Substitutions in a nanobody designed against an HpcH/HpaI aldolase domain

The target is a bacterial protein containing an HpcH/HpaI aldolase/citrate lyase domain. Its site is a patch of helix ends and loops with both charged and nonpolar surface, and the binder is a 116-residue nanobody. All structures and binding effects described here are computed, not measured.

Target sequence: MKINNLEKFLSKTASGKSAAGIVVTSHDAAISELAADCGFDFVWLDMEHSPLTIVDAMHHMTALRGTGCAPFVRVAWNLPYLLKPVLDLAPAAVIVPMVNNACEAEAAVRACRYPADGGERGFAVRRANGYDRDSLDIYLEASRREPLVIVQIEHREAVRNIDEILRVEGLGGICIGPCDLSSSYGKTGRFDDPEVAGAIDRVRERTLEAGILLGGFCAGAFWQNRFMNWKALCTDSGLLASAARRLLQTHLNHAYAQ

Starting nanobody: QVQLVESGGGLVQPRGSLRLSCAASGFDLRLYEASWYRQAPGKEREMVSTIGRNGKGINYSDSVKGRFTISRDNAKNTVYLHMNSLKPEDTAVYYCNAYNPTKNPWGQGTQVTVSS

Here is the predicted structure of the unmutated complex.
């Protein structure tokens, strides 16, 4: 849909390039406008690990309208009542944390689709249908494939079940959660460990073979030679904190040097 | 090169039958939902039928239910639309579409004309 900039995102990934994004945790919608002006392809509005509310998410999506930068929303859990109000805002994608099997992936897809497409999503005249600007038939056709339903693979059980998860009809993408994934192997943050790297690469290979969009939080050198359809490169807070510490250290070194 | 090519269109008498084919090249159709759409002159493009990657999830528009049958032959990388009991209102250009999140190609279309 035009409102969520998904078409431009998909055009980039279809060209064989990785889409680049930023995780957004600030309530200030100016951060999303800034991300679009910087040339990011998507923002990841994180409602799982931040104080963001539904109203904040709406303001961020409004700031992105017409920019070509796509809004992804990570919900706090795989629950229909957490997804329902987000869907009415017309995000480009939803990211559902901790999906470990096909049944859970199917539940996420059903929550995001209308009954005509085998789903349980309820209809209301809201932002997603342009406040009744679009005829019901035109809107329902556009909604058959949107938002993208992205599920996170962040536990060893999900890795074991990856093939059944990837066979779920209506699944839009896989998001690797590498910190929680490595923790499920008892090796938090050790992505270079052969067991953890092997699990990540198995998920990568199977997802790409299935024609499902592959992405995740991909900061650091581990990801440089690993193709992903989309990569969140940083968090807004992490980028600011890193730059602020570097700036302060430069000042302190100069002021107190010698 | 990713491509869909429709064939089997033409002129047919009312209550006649046609079989449309859509051949995929440059990609594996097994990874895609397949659909037929049509567009009559002066009208918007409308969905006719869809079929899921595994042959399940078959849907038809109300205007064609009971008359049209979608099928796929993944070994031949091809999708079919069997059209029976054709009516003048079925006259349109028929388009093949394949969809997954990574690619969404369209065919160029094939003309179906049902004479009155």
């Amino acid at each position: 849909m035009k409102i969520n900039n998904l078409e431009k995102f998909l055009s980039k990934t279809a060209s064989g390039k990785s889409a680049a994004g930023i995780v957004v945790t600030s309530h200030d919608a100016a951060i999303s406008e800034l991300a679009a002006d910087c040339g990011f392809d998507f923002v990841w509005l994180d409602m799982e690990h931040s104080p963001l509310t539904i109203v904040d998410a709406m303001h961020h999506m409004t700031a992105l309208r017409g920019t070509g930068c796509a809004p992804f929303v990570r919900v706090a859990w795989n629950l229909p009542y957490l997804l329902k109000p987000v869907l009415d805002l017309a995000p480009a994608a939803v990211i559902v944390p901790m999906v470990n099997n096909a049944c859970e992936a199917e539940a996420a897809v059903r929550a995001c689709r209308y009954p005509a497409d085998g789903g349980e999503r309820g209809f209301a005249v809201r932002r997603a249908n342009g406040y009744d600007r679009d005829s019901l038939d035109i809107y329902l056709e556009a909604s058959r494939r949107e938002p993208l339903v992205i599920v996170q693979i962040e536990h060893r059980e999900a890795v074991r079940n990856i093939d059944e998860i990837l066979r779920v009809e209506g699944l839009g993408g896989i998001c690797i959660g590498p910190c929680d994934l490595s923790s499920s192997y008892g090796k938090t943050g050790r992505f270079d460990d052969p067991e953890v790297a092997g699990a990540i690469d198995r998920v990568r290979e199977r997802t790409l073979e299935a024609g499902i969009l592959l992405g995740g939080f991909c900061a650091g050198a581990f990801w440089q030679n690993r193709f992903m359809n989309w990569k969140a490169l940083c968090t807004d807070s992490g980028l600011l904190a890193s730059a602020a510490r570097r700036l302060l250290q430069t000042h302190l070194n100069h002021a107190y040097a010698q | 090169q990713v491509q869909l090519v429709e064939s089997g269109g033409g002129l047919v008498q009312p209550r006649g039958s046609l079989r449309l084919s859509c051949a995929a090249s440059g990609f594996d159709l097994r990874l895609y939902e397949a659909s037929w759409y049509r567009q009559a002159p002066g009208k918007e493009r409308e969905m006719v039928s869809t079929i899921g990657r595994n042959g399940k999830g078959i849907n038809y528009s109300d205007s064609v239910k009971g008359r049209f049958t979608i099928s796929r032959d993944n070994a031949k990388n091809t999708v079919y639309l069997h059209m029976n009991s054709l009516k003048p209102e079925d006259t349109a250009v028929y388009y093949c579409n394949a969809y997954n999140p990574t690619k969404n190609p369209w065919g160029q279309g094939t003309q179906v004309t049902v004479s009155s």

Numbering is sequential along each chain. Initially, the binder's Glu33 (CDR1) forms salt bridges with target Arg144 and Arg145, its Arg53 (CDR2) pairs with target Glu169, and its CDR3 covers the target's Gly211 to Leu213. Each candidate is compared with the running best, at first the starting nanobody.

The candidate G52A/T102E/N104S gives a large predicted loss. Before substitution, binder Gly52 (CDR2) and Asn104 (CDR3) only graze the target, while Thr102 (CDR3) rests against target Gly211 and Leu213. The candidate cannot be placed reliably, so its contacts are unknown, but a carboxylate plausibly suits that nonpolar surface poorly.

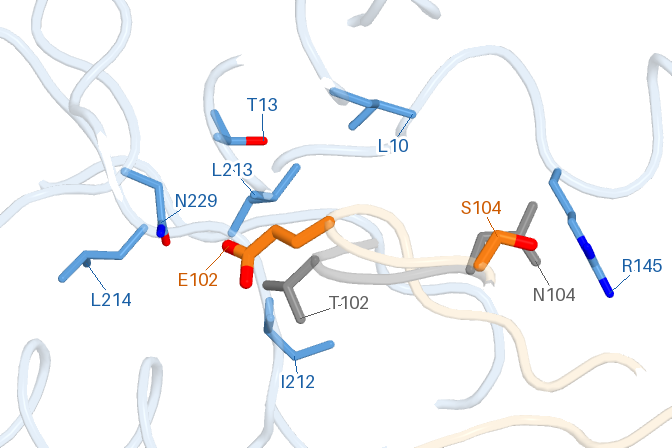
T102E and N104S, laid onto the earlier pose near target Arg145, Ile212 and Leu213, with old side chains gray, new ones orange and target residues blue. These views use one predicted model apiece and draw its polar contacts as dashes; some don't hold up in repeat predictions, and the text doesn't count them.

E33S/N59T/Y99S is predicted to destabilize the complex greatly. Binder Asn59 (CDR2) is marginal, but Glu33 pairs with both target arginines and Tyr99 (CDR3) lies against target Arg145. No dependable binding geometry emerges, perhaps because serines supply neither the charge nor the broad face that these arginines accommodate.

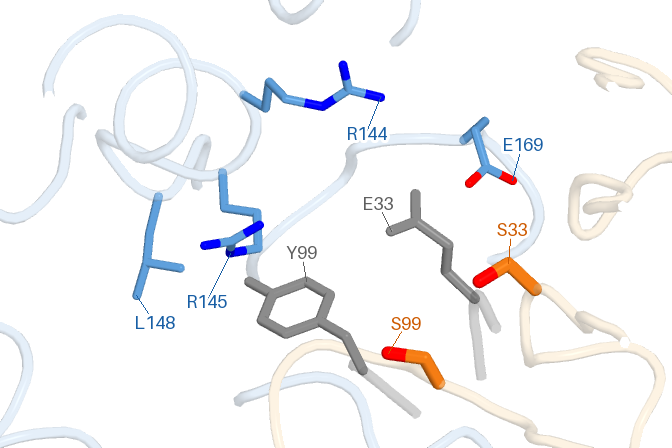
E33S and Y99S beside target Arg144 and Arg145.

With L31I/N97S/Y99H, the modelled interaction gets much weaker and the pose becomes uncertain. Binder Leu31 (CDR1) originally contacts target Ala210, while Asn97 (CDR3) hydrogen-bonds to target Arg145 next to the binder's Tyr99. Smaller side chains at 97 and 99 may hold that arginine less well.

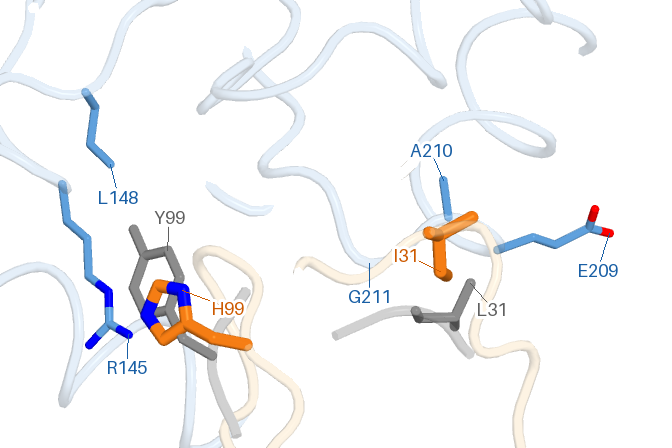
L31I and Y99H with target Arg145 and Ala210.

N100S/P101R is computed to be strongly unfavorable. In CDR3, binder Asn100 hydrogen-bonds to the backbone of target Gly211, and Pro101 nestles against target Gly172, Ile212 and Leu213. The candidate has no trustworthy pose; a long, charged arginine is probably a poor substitute for a compact nonpolar ring.

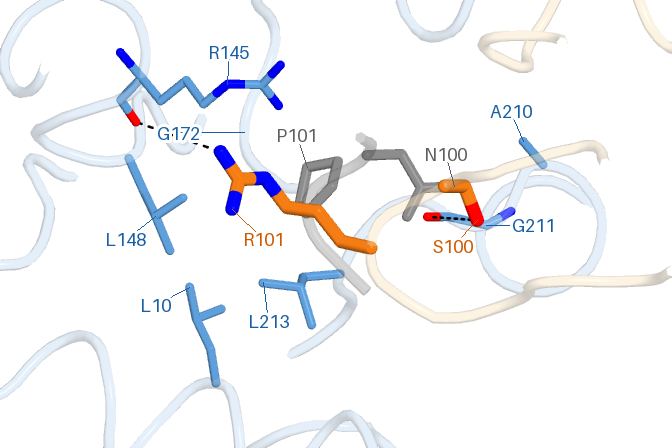
P101R and N100S near target Gly172, Gly211 and Leu213.

For T50Y/R53Q/N97E, a large loss is predicted, with no settled placement. Tyrosine may crowd target Arg144, which binder Thr50 (CDR2) touches. Glutamine cannot reproduce the salt bridge from binder Arg53 to target Glu169, and glutamate changes the group that hydrogen-bonds to target Arg145. Any of these could contribute.

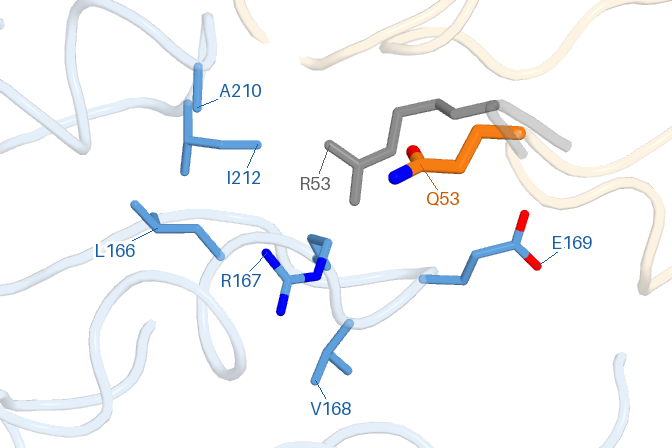
R53Q beside target Leu166, Val168 and Glu169.

N59K/Y99W is predicted to stabilize the complex. Where binder Asn59 only brushes target Ala116, Lys59 forms a salt bridge with target Asp117, although it also approaches the positive Arg144. Binder Trp99 keeps the contact with target Arg145, probably offering it a broader aromatic face, and binder Thr102 gains contact with target Ile212. Both substitutions enter the running best.

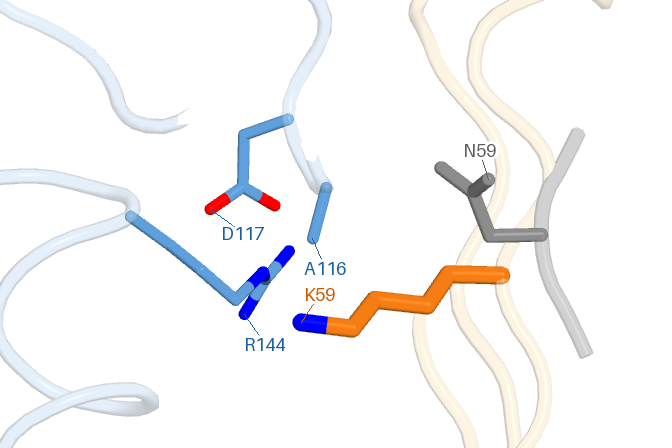
N59K with target Ala116, Asp117 and Arg144.

T50I/N100D/T102D is predicted to be highly deleterious. In the running best, binder Thr50 touches target Arg144, Asn100 contacts target Gly211, and Thr102 hydrogen-bonds to that glycine's backbone. The candidate's position is unresolved, but aspartates would be costly to bury against backbone carbonyls and nonpolar side chains.

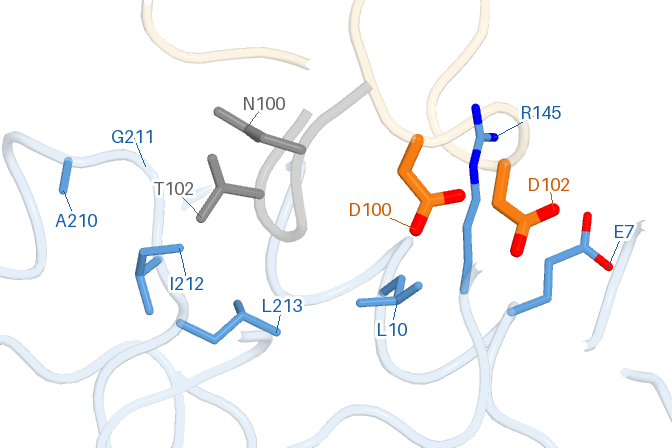
T102D and N100D, laid onto the earlier pose near target Gly211, Ile212 and Leu213.

The modelled interaction becomes far weaker with K59P/N100F/T102N, and no reliable pose is found. Proline removes the charge that pairs with target Asp117 and may distort the binder's backbone. In CDR3, phenylalanine adds bulk beside target Gly211, while asparagine lacks the threonine methyl group that probably suits target Ile212 and Leu213.

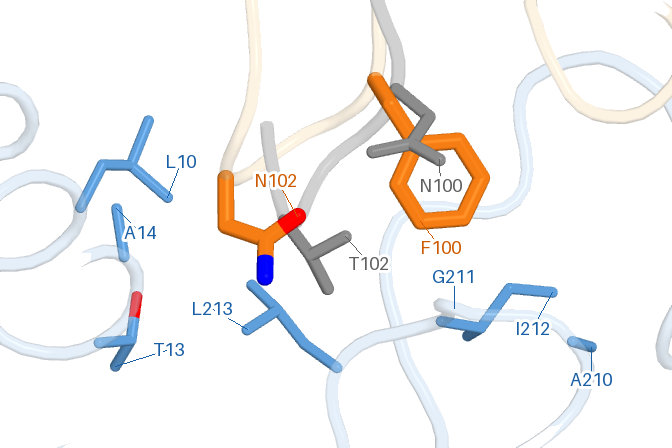
T102N and N100F near target Gly211, Ile212 and Leu213.

R53K/K59N/T102V is predicted to be neutral. Binder Lys53 retains a hydrogen bond to the backbone of target Leu166 but loses those to Arg167 and Val168, along with the Glu169 salt bridge. Binder Asn59 gives up the salt bridge to target Asp117. Val102, shaped like threonine, preserves the packing on target Gly211 to Leu213 without the hydrogen bond. These polar contacts appear dispensable, though opposing effects may cancel. The running best is unchanged.

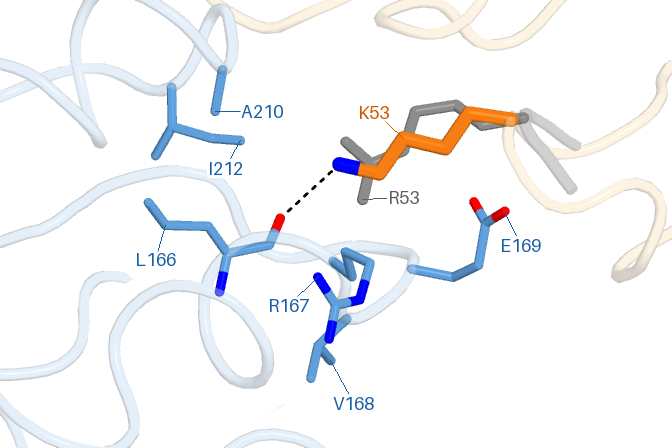
R53K beside target Leu166, Arg167, Val168 and Glu169.

A large predicted loss follows from L31V/P101E, which leaves the binding geometry undetermined. Valine shortens the binder side chain touching target Ala210. Glutamate replaces the proline against target Gly172, Ile212 and Leu213, where a charge would probably be poorly solvated.

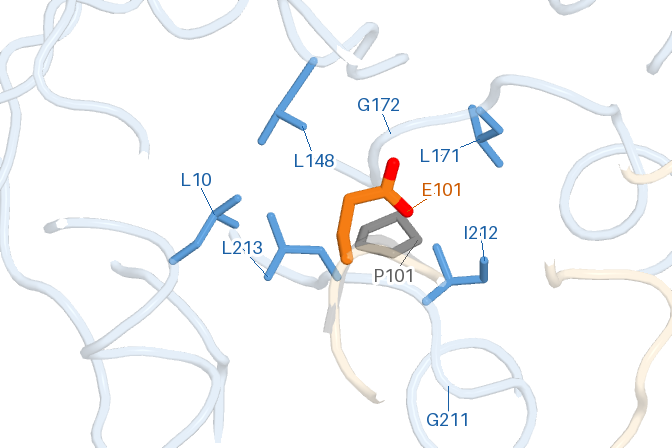
P101E near target Gly172, Ile212 and Leu213.

P101F/N104Q is computed to be unfavorable. Binder Phe101 keeps contact with target Gly172 and Leu213 and reaches Leu148, but both it and binder Thr102 lose target Ile212. Binder Gln104 makes no persistent contact, and Glu33 now sits near the like-charged target Glu169. The larger ring may displace CDR3, suggesting that shape matters here as well as hydrophobicity.

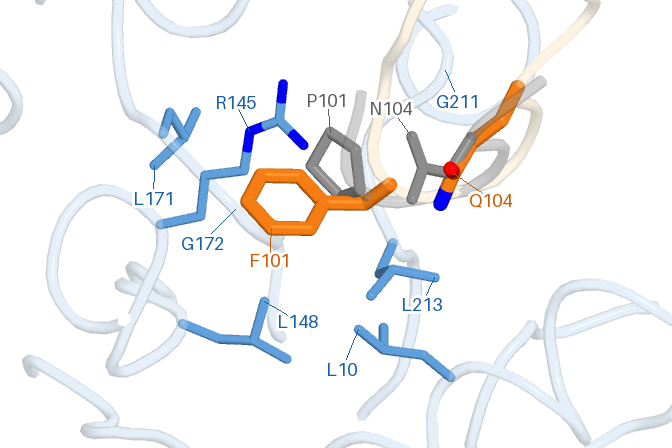
P101F and N104Q with target Arg145, Leu148, Gly172 and Leu213.

L31Q/N54F is predicted to destabilize the complex. Binder Gln31 keeps target Ala210 and adds a hydrogen bond to the backbone of Glu209. In CDR2, Phe54 replaces a marginal asparagine, lying against target Arg167 and bonding through its backbone to target Glu169. However, binder Arg53 shifts toward target Ile212, losing its salt bridge and packing with Glu169 and its bond to the Arg167 backbone. That rearrangement may outweigh the additions, though the contacts do not settle the cause.

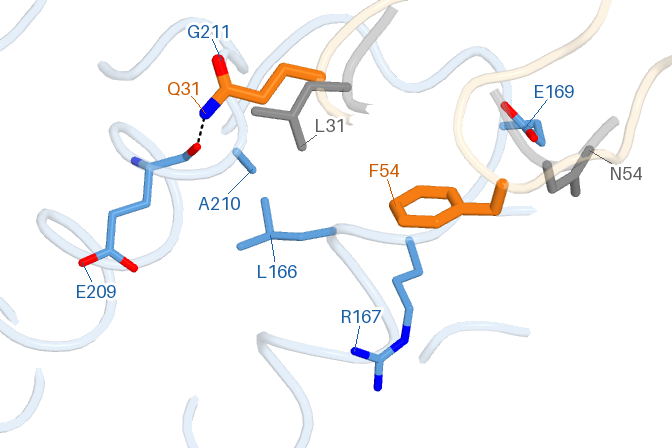
L31Q and N54F with target Arg167, Glu169, Glu209 and Ala210.

R53K/G57V yields a predicted gain. Binder Lys53 gives up the salt bridge with target Glu169 but still bonds to the Leu166 backbone and lies along Arg167 and Glu169. Binder Gly57 (CDR2) has no lasting contact, whereas Val57 touches target Asp117 and bonds through its backbone to Glu169. The binder's Gly55 backbone also bonds to target Glu169, and its Asn54 engages both that glutamate and the Arg167 backbone. CDR2 thus appears to close around Glu169, with main-chain bonds making up for the lost ion pair. Both substitutions are carried forward.

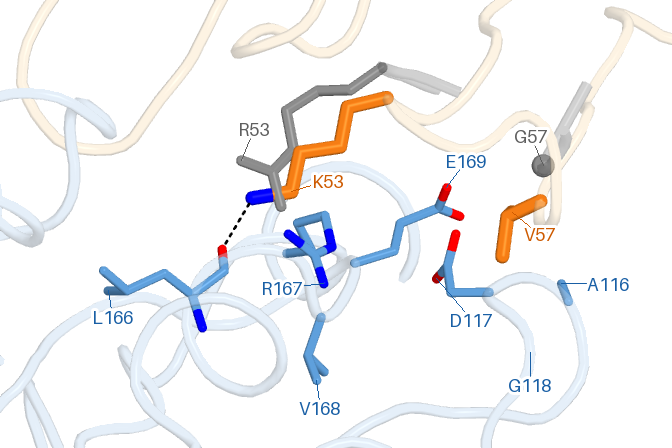
R53K and G57V with target Asp117, Leu166, Arg167 and Glu169.

N54S/P101D/T102S is predicted to be severely deleterious, and the candidate cannot be positioned with confidence. Serine shortens binder Asn54, which now engages target Arg167 and Glu169. In CDR3, aspartate puts a charge at the proline's nonpolar site, and Ser102 lacks a methyl group that probably helps cover target Leu213.

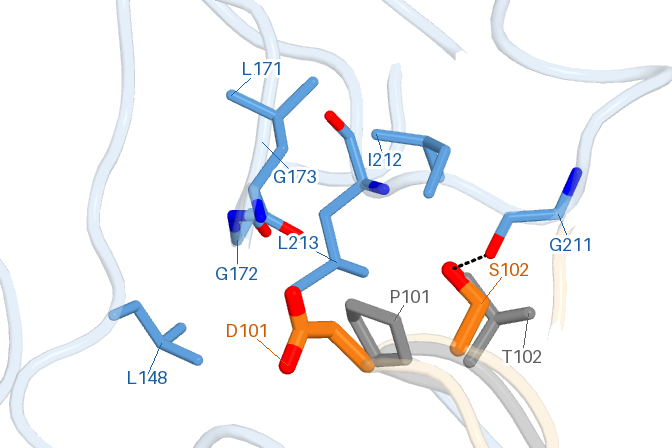
P101D and T102S near target Gly172, Gly211 and Leu213.

L31N/Y32F/T50S is computed to be favorable. Binder Asn31 retains the leucine's contact with target Ala210 and adds hydrogen bonds to target Arg167 and the Glu209 backbone, so a short amide seems to suit this polar edge. Phe32 (CDR1), like the tyrosine before it, makes no steady contact, and Ser50 only skims target Arg144, as threonine does. The binder's Arg30 backbone gains a bond to target Arg167 despite their like charges, and framework Tyr37 bonds to target Glu141. Against this, the Lys53 backbone loses its bond to target Glu169, and Thr102 its bond to target Gly211. Asn31 is the likeliest contributor, although it is not tested alone. All three substitutions join the running best.

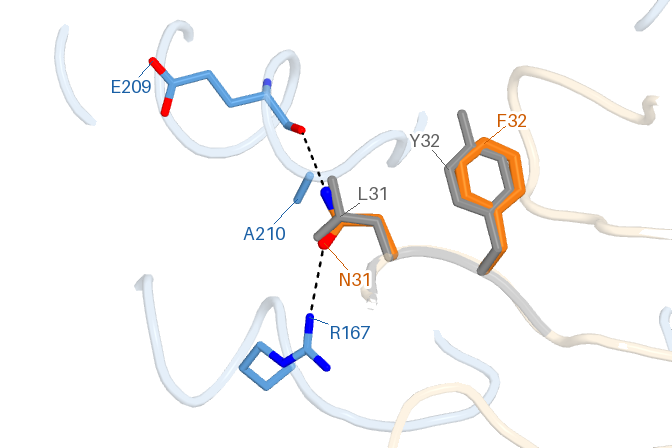
L31N and Y32F with target Arg167, Glu209 and Ala210.

The best design overall carries L31N/Y32F/T50S/R53K/G57V/N59K/Y99W. It shows a large predicted gain over the start, and its interface is modelled with confidence.

Final nanobody: QVQLVESGGGLVQPRGSLRLSCAASGFDLRNFEASWYRQAPGKEREMVSSIGKNGKVIKYSDSVKGRFTISRDNAKNTVYLHMNSLKPEDTAVYYCNAWNPTKNPWGQGTQVTVSS

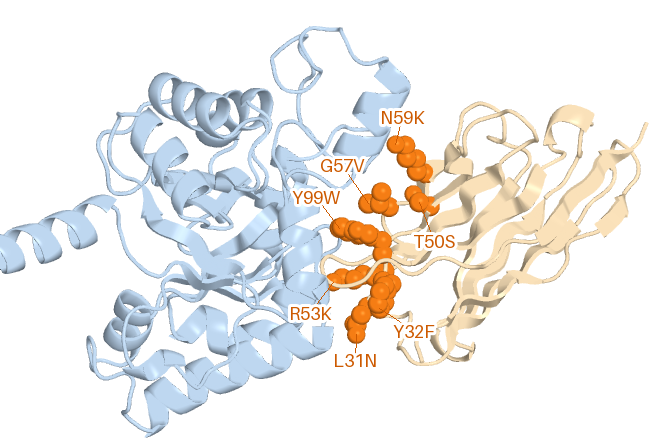
The final complex, with the target pale blue, the binder pale orange and side chains that differ from the start as orange spheres.

Because every candidate combines substitutions, preferences at single positions remain inferences. Around target Arg144 and Arg145, the predictions favor an acid at binder position 33, a hydrogen-bonding amide at 97 and a large aromatic at 99, supported by framework Tyr37. Against target Gly172 and Gly211 to Leu213, they favor Asn100, a compact proline at 101 and a small branched residue at 102, either threonine or apparently valine. Around target Arg167 and Glu169, they favor asparagines at binder positions 31 and 54 and a CDR2 backbone that bonds to the glutamate, with Lys53 and Val57. Binder Lys59 complements target Asp117 but may be optional. The predictions argue against charges at binder positions 100 to 102, bulky rings at 54, 100 or 101, and smaller side chains facing target Arg145.